How does a binder grip an acidic protein at a site where charged arginines, nonpolar side chains and exposed backbone lie side by side, spread over strands and loops? That is the problem posed here by a CARDB domain-containing protein from Halobacteria. Every structure and binding effect that follows is computed, and none is measured.

The target, possibly one domain of the full protein: MNSSNTDNTGDEDTAETDTTSDAPQFEVDEDAPGEFILLRNQPQEPGGVTVGDEFEIAVVLGNAGGESITGEVDVELVPPNEDSGVQTATIVVDDDDEIPSGAARFFTTGLFEATVAGDWELIAGTGIGQVYQTYDPIVTVEERPDD

The starting nanobody: EVQLVESGGGLVQPGGSLRLSCAASGRTSGILYMAWYRQAPGKGRELVAGILGFDNINYADSVKGRFTISRDNAKNTLYLQMNSLRPEDTAVYYCAAALVVDLGRGVVTEGDIEYWGQGTLVTVSS

The two are predicted to dock like this:
Amino acid sequence: MNSSNTDNTGDEDTAETDTTSDAPQFEVDEDAPGEFILLRNQPQEPGGVTVGDEFEIAVVLGNAGGESITGEVDVELVPPNEDSGVQTATIVVDDDDEIPSGAARFFTTGLFEATVAGDWELIAGTGIGQVYQTYDPIVTVEERPDD
Amino acid sequence: EVQLVESGGGLVQPGGSLRLSCAASGRTSGILYMAWYRQAPGKGRELVAGILGFDNINYADSVKGRFTISRDNAKNTLYLQMNSLRPEDTAVYYCAAALVVDLGRGVVTEGDIEYWGQGTLVTVSS
Repeated sequence: MNSSNTDNTGDEDTAETDTTSDAPQFEVDEDAPGEFILLRNQPQEPGGVTVGDEFEIAVVLGNAGGESITGEVDVELVPPNEDSGVQTATIVVDDDDEIPSGAARFFTTGLFEATVAGDWELIAGTGIGQVYQTYDPIVTVEERPDD
Repeated sequence: EVQLVESGGGLVQPGGSLRLSCAASGRTSGILYMAWYRQAPGKGRELVAGILGFDNINYADSVKGRFTISRDNAKNTLYLQMNSLRPEDTAVYYCAAALVVDLGRGVVTEGDIEYWGQGTLVTVSS
């Protein structure tokens, strides 16, 4: 038996692995420039959304390229009917939030307006090169109760 | 920029239960990963359970079926419900968090942790 009784660092690379079988995993092209990938989205507020509310969406952005990445990406919130307009949010990944090759970070979109009832979708816009797995619909907006 | 404060530790008899809490403050909207680690006397620190994002949960084999991790994003609080406690669960339990995680390895490691709490002592003893 190797006597490694002096290793008290809490190093998790020993025989017991912390393998996360459901962790988001995506292909990384180490020879390519940085590339934004949308890994996940979810409503920031779990309590539901009613017409007239403002709400945010949380997103997980990753980097599928070989170089760290910063920049701006858009996500688009698409209402259930053609009479309502698409709303666009810009997520800024500045130097303090840069994403290394193969890594991921959490962002929020800022406020959207719930203008109509129904199922809304969030889709990748300008700057996002790939999409991994997202909720669909992102939110179901309820009608306000009558007074 | 993130601060983590654990609570809920104490003395409990074997077979008992405890619920640990970890309150996060500061830049909490960007926390991608949260976890509980523990360190028993004379041993290294080990992962107990972690949550990546909001729904990707893993447990150490030694606690599966007995411990439940959960995260309340509205309160920025991480929980660990510990049931069927054993003397070997005696340790200082630490809350851990990361804003950025390297996903290329398919697993989150202690090296990804950016913020640690001060720890809360759990003693399981008759």

Numbering runs sequentially along each chain and follows no antibody scheme. At the start, the binder's CDR1 lays Leu32 against target Val60, Ala104 and Phe106, CDR2 pairs Asp55 with target Arg40, and CDR3 makes backbone hydrogen bonds to target Gly102 and Ala104. Each step is made from the current lead, initially this design, and compared with it.

Problem: What happens when binder CDR3 takes Val100 to Trp and Val101 to Arg?

Solution: The pair is predicted to impair binding severely and is dropped. Val100 rests against target Arg105, and Val101 bonds through its backbone to target Ala104. After the changes, the binder has no reliable placement. Bulk or charge may be responsible, but the two changes cannot be separated.

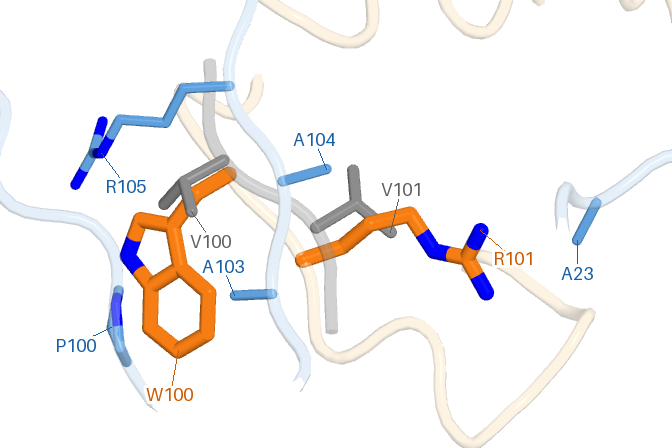
Binder Val100 to Trp and Val101 to Arg, with old side chains gray, new ones orange, and target residues including Ala104 and Arg105 blue. These views use one predicted model apiece and draw its polar contacts as dashes; the text follows the consensus of the predictions, so the two can differ.

Problem: What about Gly104 to Pro, further along CDR3?

Solution: This is expected to be a far weaker binder, so glycine stays. Gly104 only grazes target Gln25 and Gly102, yet with proline no convincing complex forms. Proline restricts the backbone and lacks an amide hydrogen, either of which could disturb the loop's fit.

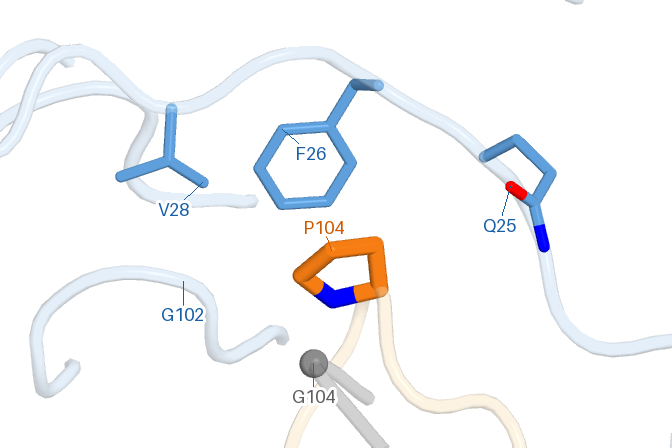
Binder Gly104 to Pro, with target Gln25, Phe26 and Gly102.

Problem: How does Leu32 to Ala in CDR1 fare?

Solution: Predicted binding is greatly impaired, and leucine is retained. With alanine, the binder's position becomes uncertain. A methyl group is probably too short to cover the nonpolar patch that leucine meets at target Val60, Ala104 and Phe106.

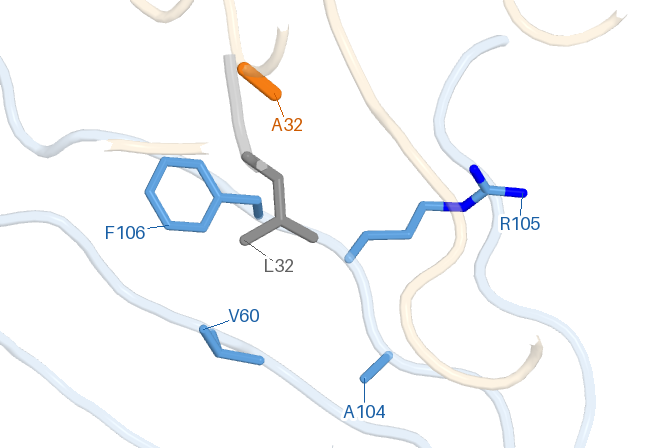
Binder Leu32 to Ala, with target Val60, Ala104 and Phe106.

Problem: What does binder Val101 to His do on its own?

Solution: A much weaker binder is expected, and the change is discarded. Valine's hydrogen bond to target Ala104 uses only backbone, yet the histidine variant cannot be placed reliably. Branched valine favors an extended chain and may hold that bond in register better than histidine or arginine.

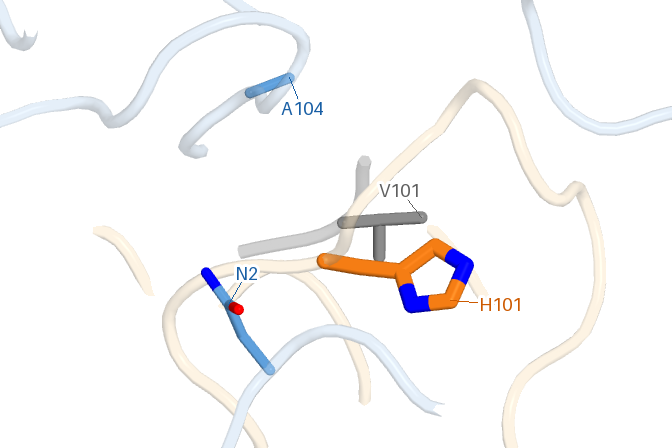
Binder Val101 to His, with target Asn2 and Ala104.

Problem: Suppose CDR3 loses a charge through Glu110 to Gln?

Solution: Predicted binding is essentially unchanged, so the current lead stands. Neither residue keeps a lasting contact with the target, which suggests that this charge matters little.

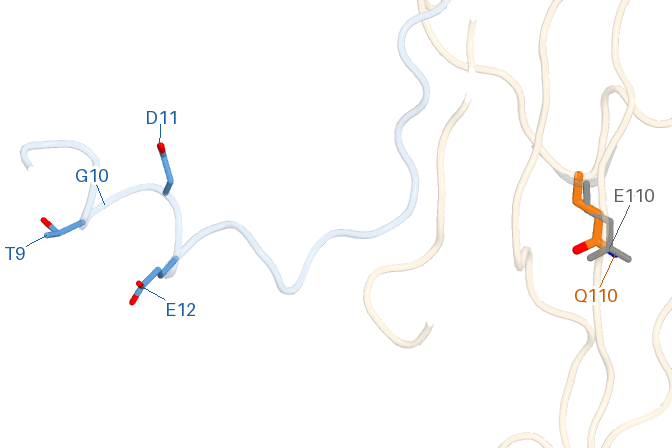
Binder Glu110 to Gln, with target Thr9, Gly10, Asp11 and Glu12.

Problem: What follows from binder Val100 to Glu together with Glu110 to His?

Solution: The combination is predicted to impair binding sharply and is set aside. Glutamate could in principle pair with target Arg105, which valine touches, but no dependable arrangement emerges. The previous step points suspicion toward position 100, although histidine at 110 is not tested alone.

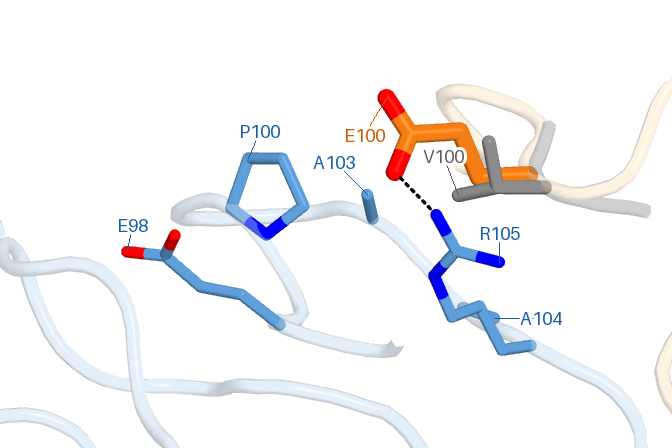
Binder Val100 to Glu, with target Glu98, Pro100 and Arg105.

Problem: How about Ser29 to Val in CDR1 with Val107 to His in CDR3?

Solution: The variant is expected to bind about equally well, and neither change is kept. Position 29 loses a faint touch on target Phe106, while position 107 goes from brushing target Thr19 and Thr20 to brushing Ser21. Both appear peripheral here.

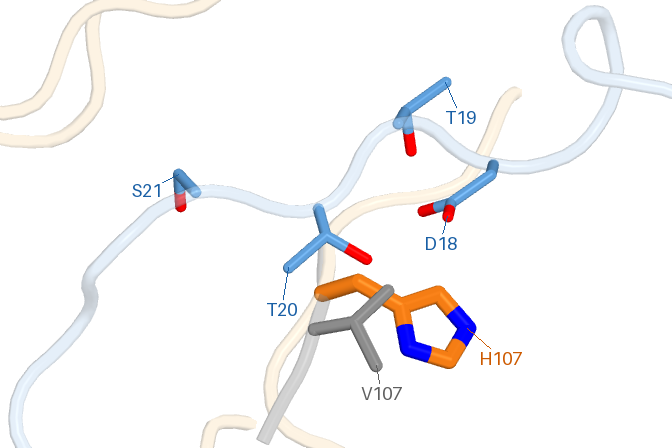
Binder Val107 to His, with target Thr19, Thr20 and Ser21.

Problem: What comes of Gly53 to Ala in CDR2 and Gly104 to Ala in CDR3?

Solution: This is expected to be a stronger binder and becomes the current lead. The binder shifts, and position 53 trades a light touch on target Phe106 for one on Val60. Binder Ala104, where glycine made only glancing contact, now sits against target Phe26 and Gly102 and forms a backbone hydrogen bond with the latter. That seems the likelier source of the gain, though neither change is isolated.

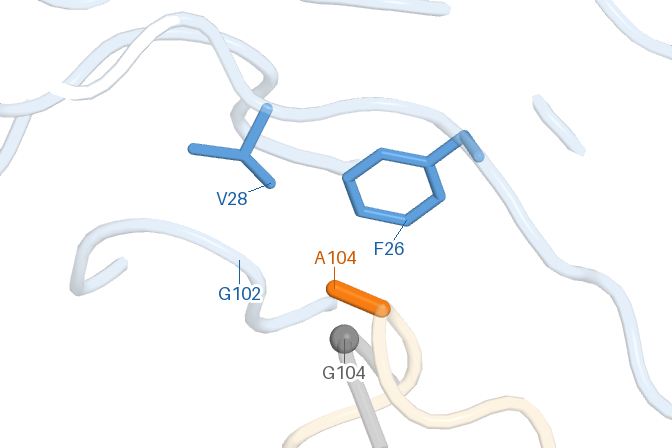
Binder Gly104 to Ala, with target Phe26, Val28 and Gly102.

Problem: With both alanines in place, what does Asn56 to Asp do in CDR2?

Solution: It is predicted to improve binding and is carried forward. Asn56 hydrogen-bonds to target Arg40 and the backbone of Asp22, whereas Asp56 forms a salt bridge with Arg40. As the binder resettles, its Phe54 meets that arginine and its Asp55 loses its own bridge to it. Position 56 may simply be the better place from which to pair that charge.

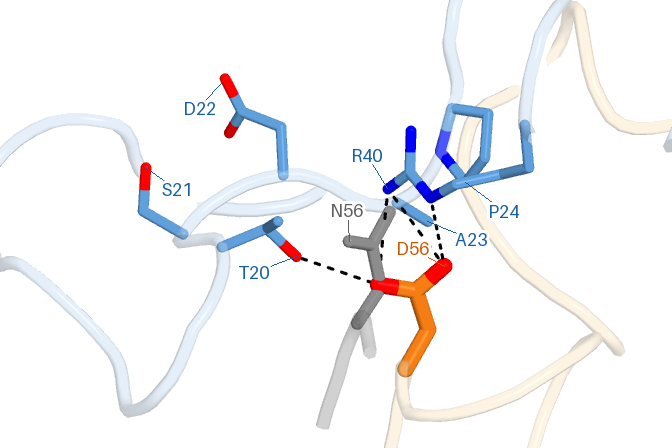
Binder Asn56 to Asp, with target Asp22, Ala23 and Arg40.

Problem: What is the effect of Gly30 to His in CDR1 plus Leu103 to Glu in CDR3?

Solution: A far weaker binder is expected, so both are dropped. His30 hydrogen-bonds to target Asp97, where glycine only skimmed Phe106. Glu103 keeps the backbone bond to target Gly102 and gains a salt bridge with Arg40. But the binder moves, and target Pro24 loses contact with binder positions 52 and 103. The new polar bonds may not repay the lost packing and the cost of stripping water from a carboxylate.

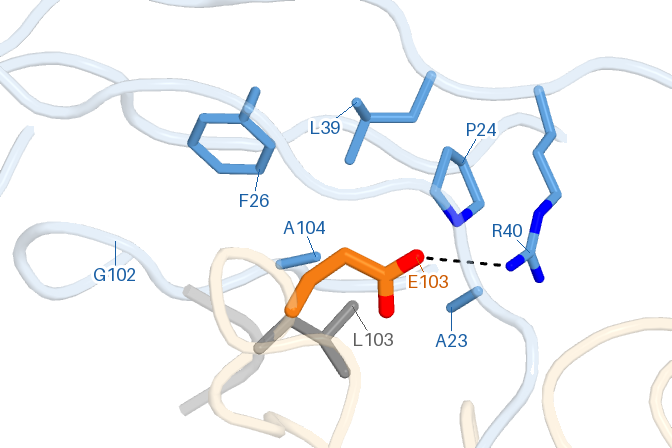
Binder Leu103 to Glu, with target Pro24, Phe26 and Arg40.

Problem: Consider binder Phe54 to Met and Ala104 to Phe. Which way does the pair go?

Solution: It is predicted to impair binding and is not kept. Binder Phe54 spans target Arg40, Asn41, Gln42, Ala58 and Phe106, while methionine retains only Gln42 and Phe106. Binder Phe104 adds contact with target Val28, and binder Asp55 regains its salt bridge. Losing the broad ring at 54 plausibly outweighs these gains, although bulk at 104 could also carry a cost.

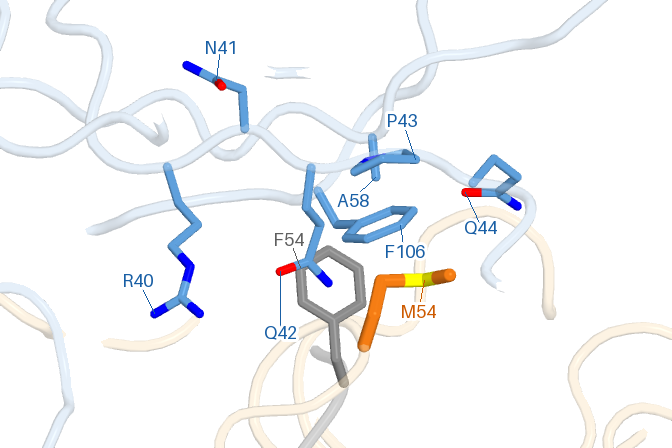
Binder Phe54 to Met, with target Arg40, Gln42, Ala58 and Phe106.

Problem: What happens with binder Val100 to Thr?

Solution: The result is expected to be a weaker binder, and valine stays. Threonine keeps the contacts with target Pro100 and Arg105 and adds a hydrogen bond to Arg105, while binder Asn58 reaches target Ser21. The contacts do not explain the loss, though a partly buried hydroxyl may be costly.

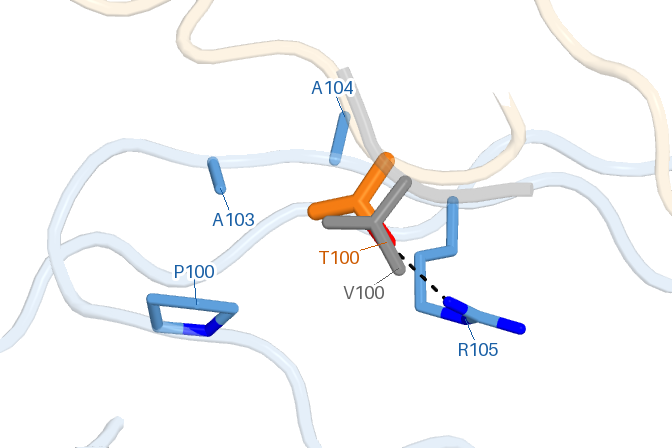
Binder Val100 to Thr, with target Pro100 and Arg105.

Problem: How do Phe54 to Thr in CDR2 and Leu99 to Gln in CDR3 fare together?

Solution: They are predicted to impair binding, leaving the current lead in place. Of the ring's target partners, Thr54 keeps only Arg40. Binder Ala53 gains target Phe106, but binder Leu52 loses target Pro24. Position 99 remains marginal with either residue, so the missing ring is again the likelier cause.

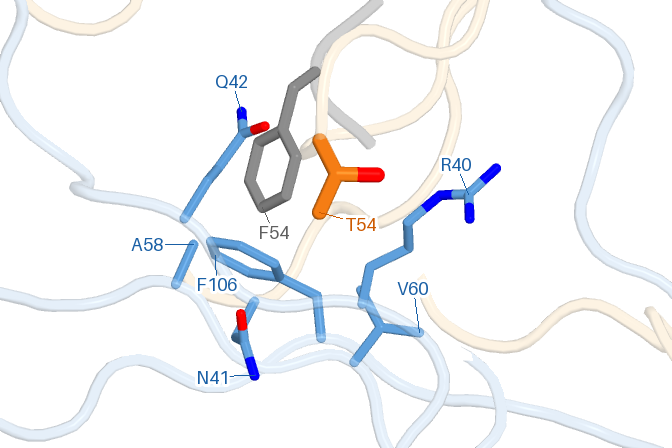
Binder Phe54 to Thr, with target Arg40, Gln42, Ala58 and Phe106.

Problem: What does Asp102 to Tyr do in CDR3?

Solution: The change is predicted to improve binding and joins the current lead. Aspartate hardly reaches target Gly102 and Ala103, whereas tyrosine lies against Pro100 and Ala103. Aromatic rings pack well on proline, and shedding a negative charge near an acidic target may also help.

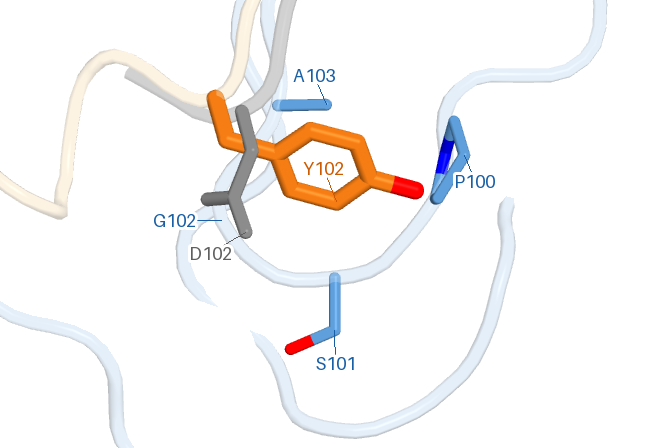
Binder Asp102 to Tyr, with target Pro100, Gly102 and Ala103.

Problem: What about Asn58 to Ser in CDR2?

Solution: Little difference in binding is predicted, and asparagine stays. Its hydrogen bond to the backbone of target Thr19 gives way to faint contacts with Thr19, Thr20 and Ser21, suggesting that this bond contributes little.

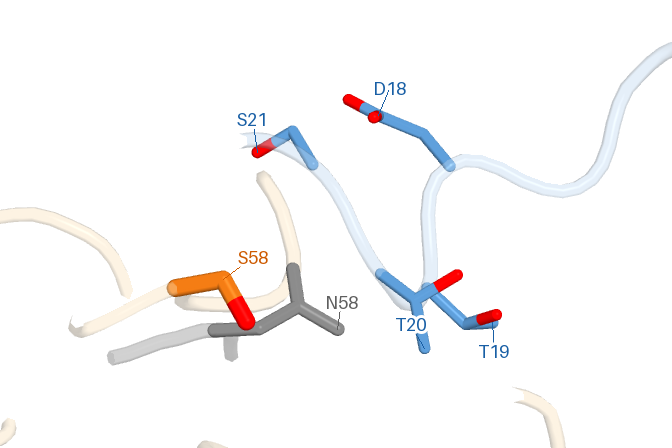
Binder Asn58 to Ser, with target Thr19, Thr20 and Ser21.

The best design overall carries Gly53 to Ala, Asn56 to Asp, Asp102 to Tyr and Gly104 to Ala. It is expected to be a far stronger binder than the start, and its interface is modelled with confidence.

Its sequence: EVQLVESGGGLVQPGGSLRLSCAASGRTSGILYMAWYRQAPGKGRELVAGILAFDDINYADSVKGRFTISRDNAKNTLYLQMNSLRPEDTAVYYCAAALVVYLARGVVTEGDIEYWGQGTLVTVSS

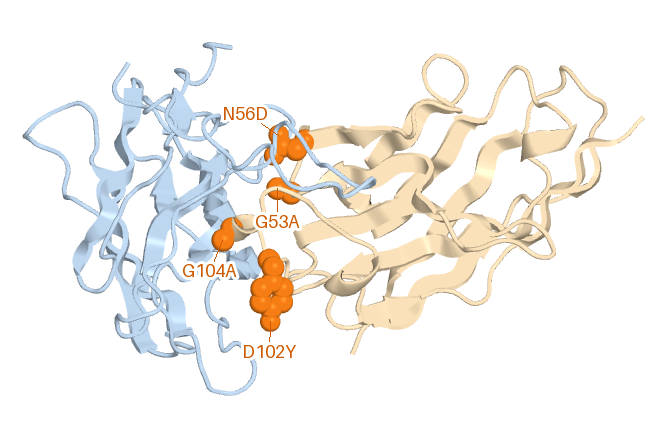
The whole final complex, with the target pale blue, the binder pale orange and side chains that differ from the start as orange spheres.

What, then, does this target want? The predictions favor a CDR3 that pairs backbone with backbone, binder Val101 with target Ala104, and binder Leu103 and Ala104 with target Gly102. Around those bonds they favor nonpolar and aromatic binder side chains: Leu32 on the target's Val60 and Phe106, Phe54 across its Gln42, Ala58 and Phe106, Val100 and Tyr102 on its Pro100, and Leu52 and Leu103 on its Pro24. A carboxylate at binder position 56 suits target Arg40.

They disfavor trimming binder Leu32, placing proline at 104, and putting polar residues at 100 or 101. On the less direct evidence of paired changes, they also disfavor a charge at 103 and loss of the ring at 54. An added hydrogen bond or salt bridge does not by itself bring stronger predicted binding, especially where it replaces a well-packed nonpolar side chain.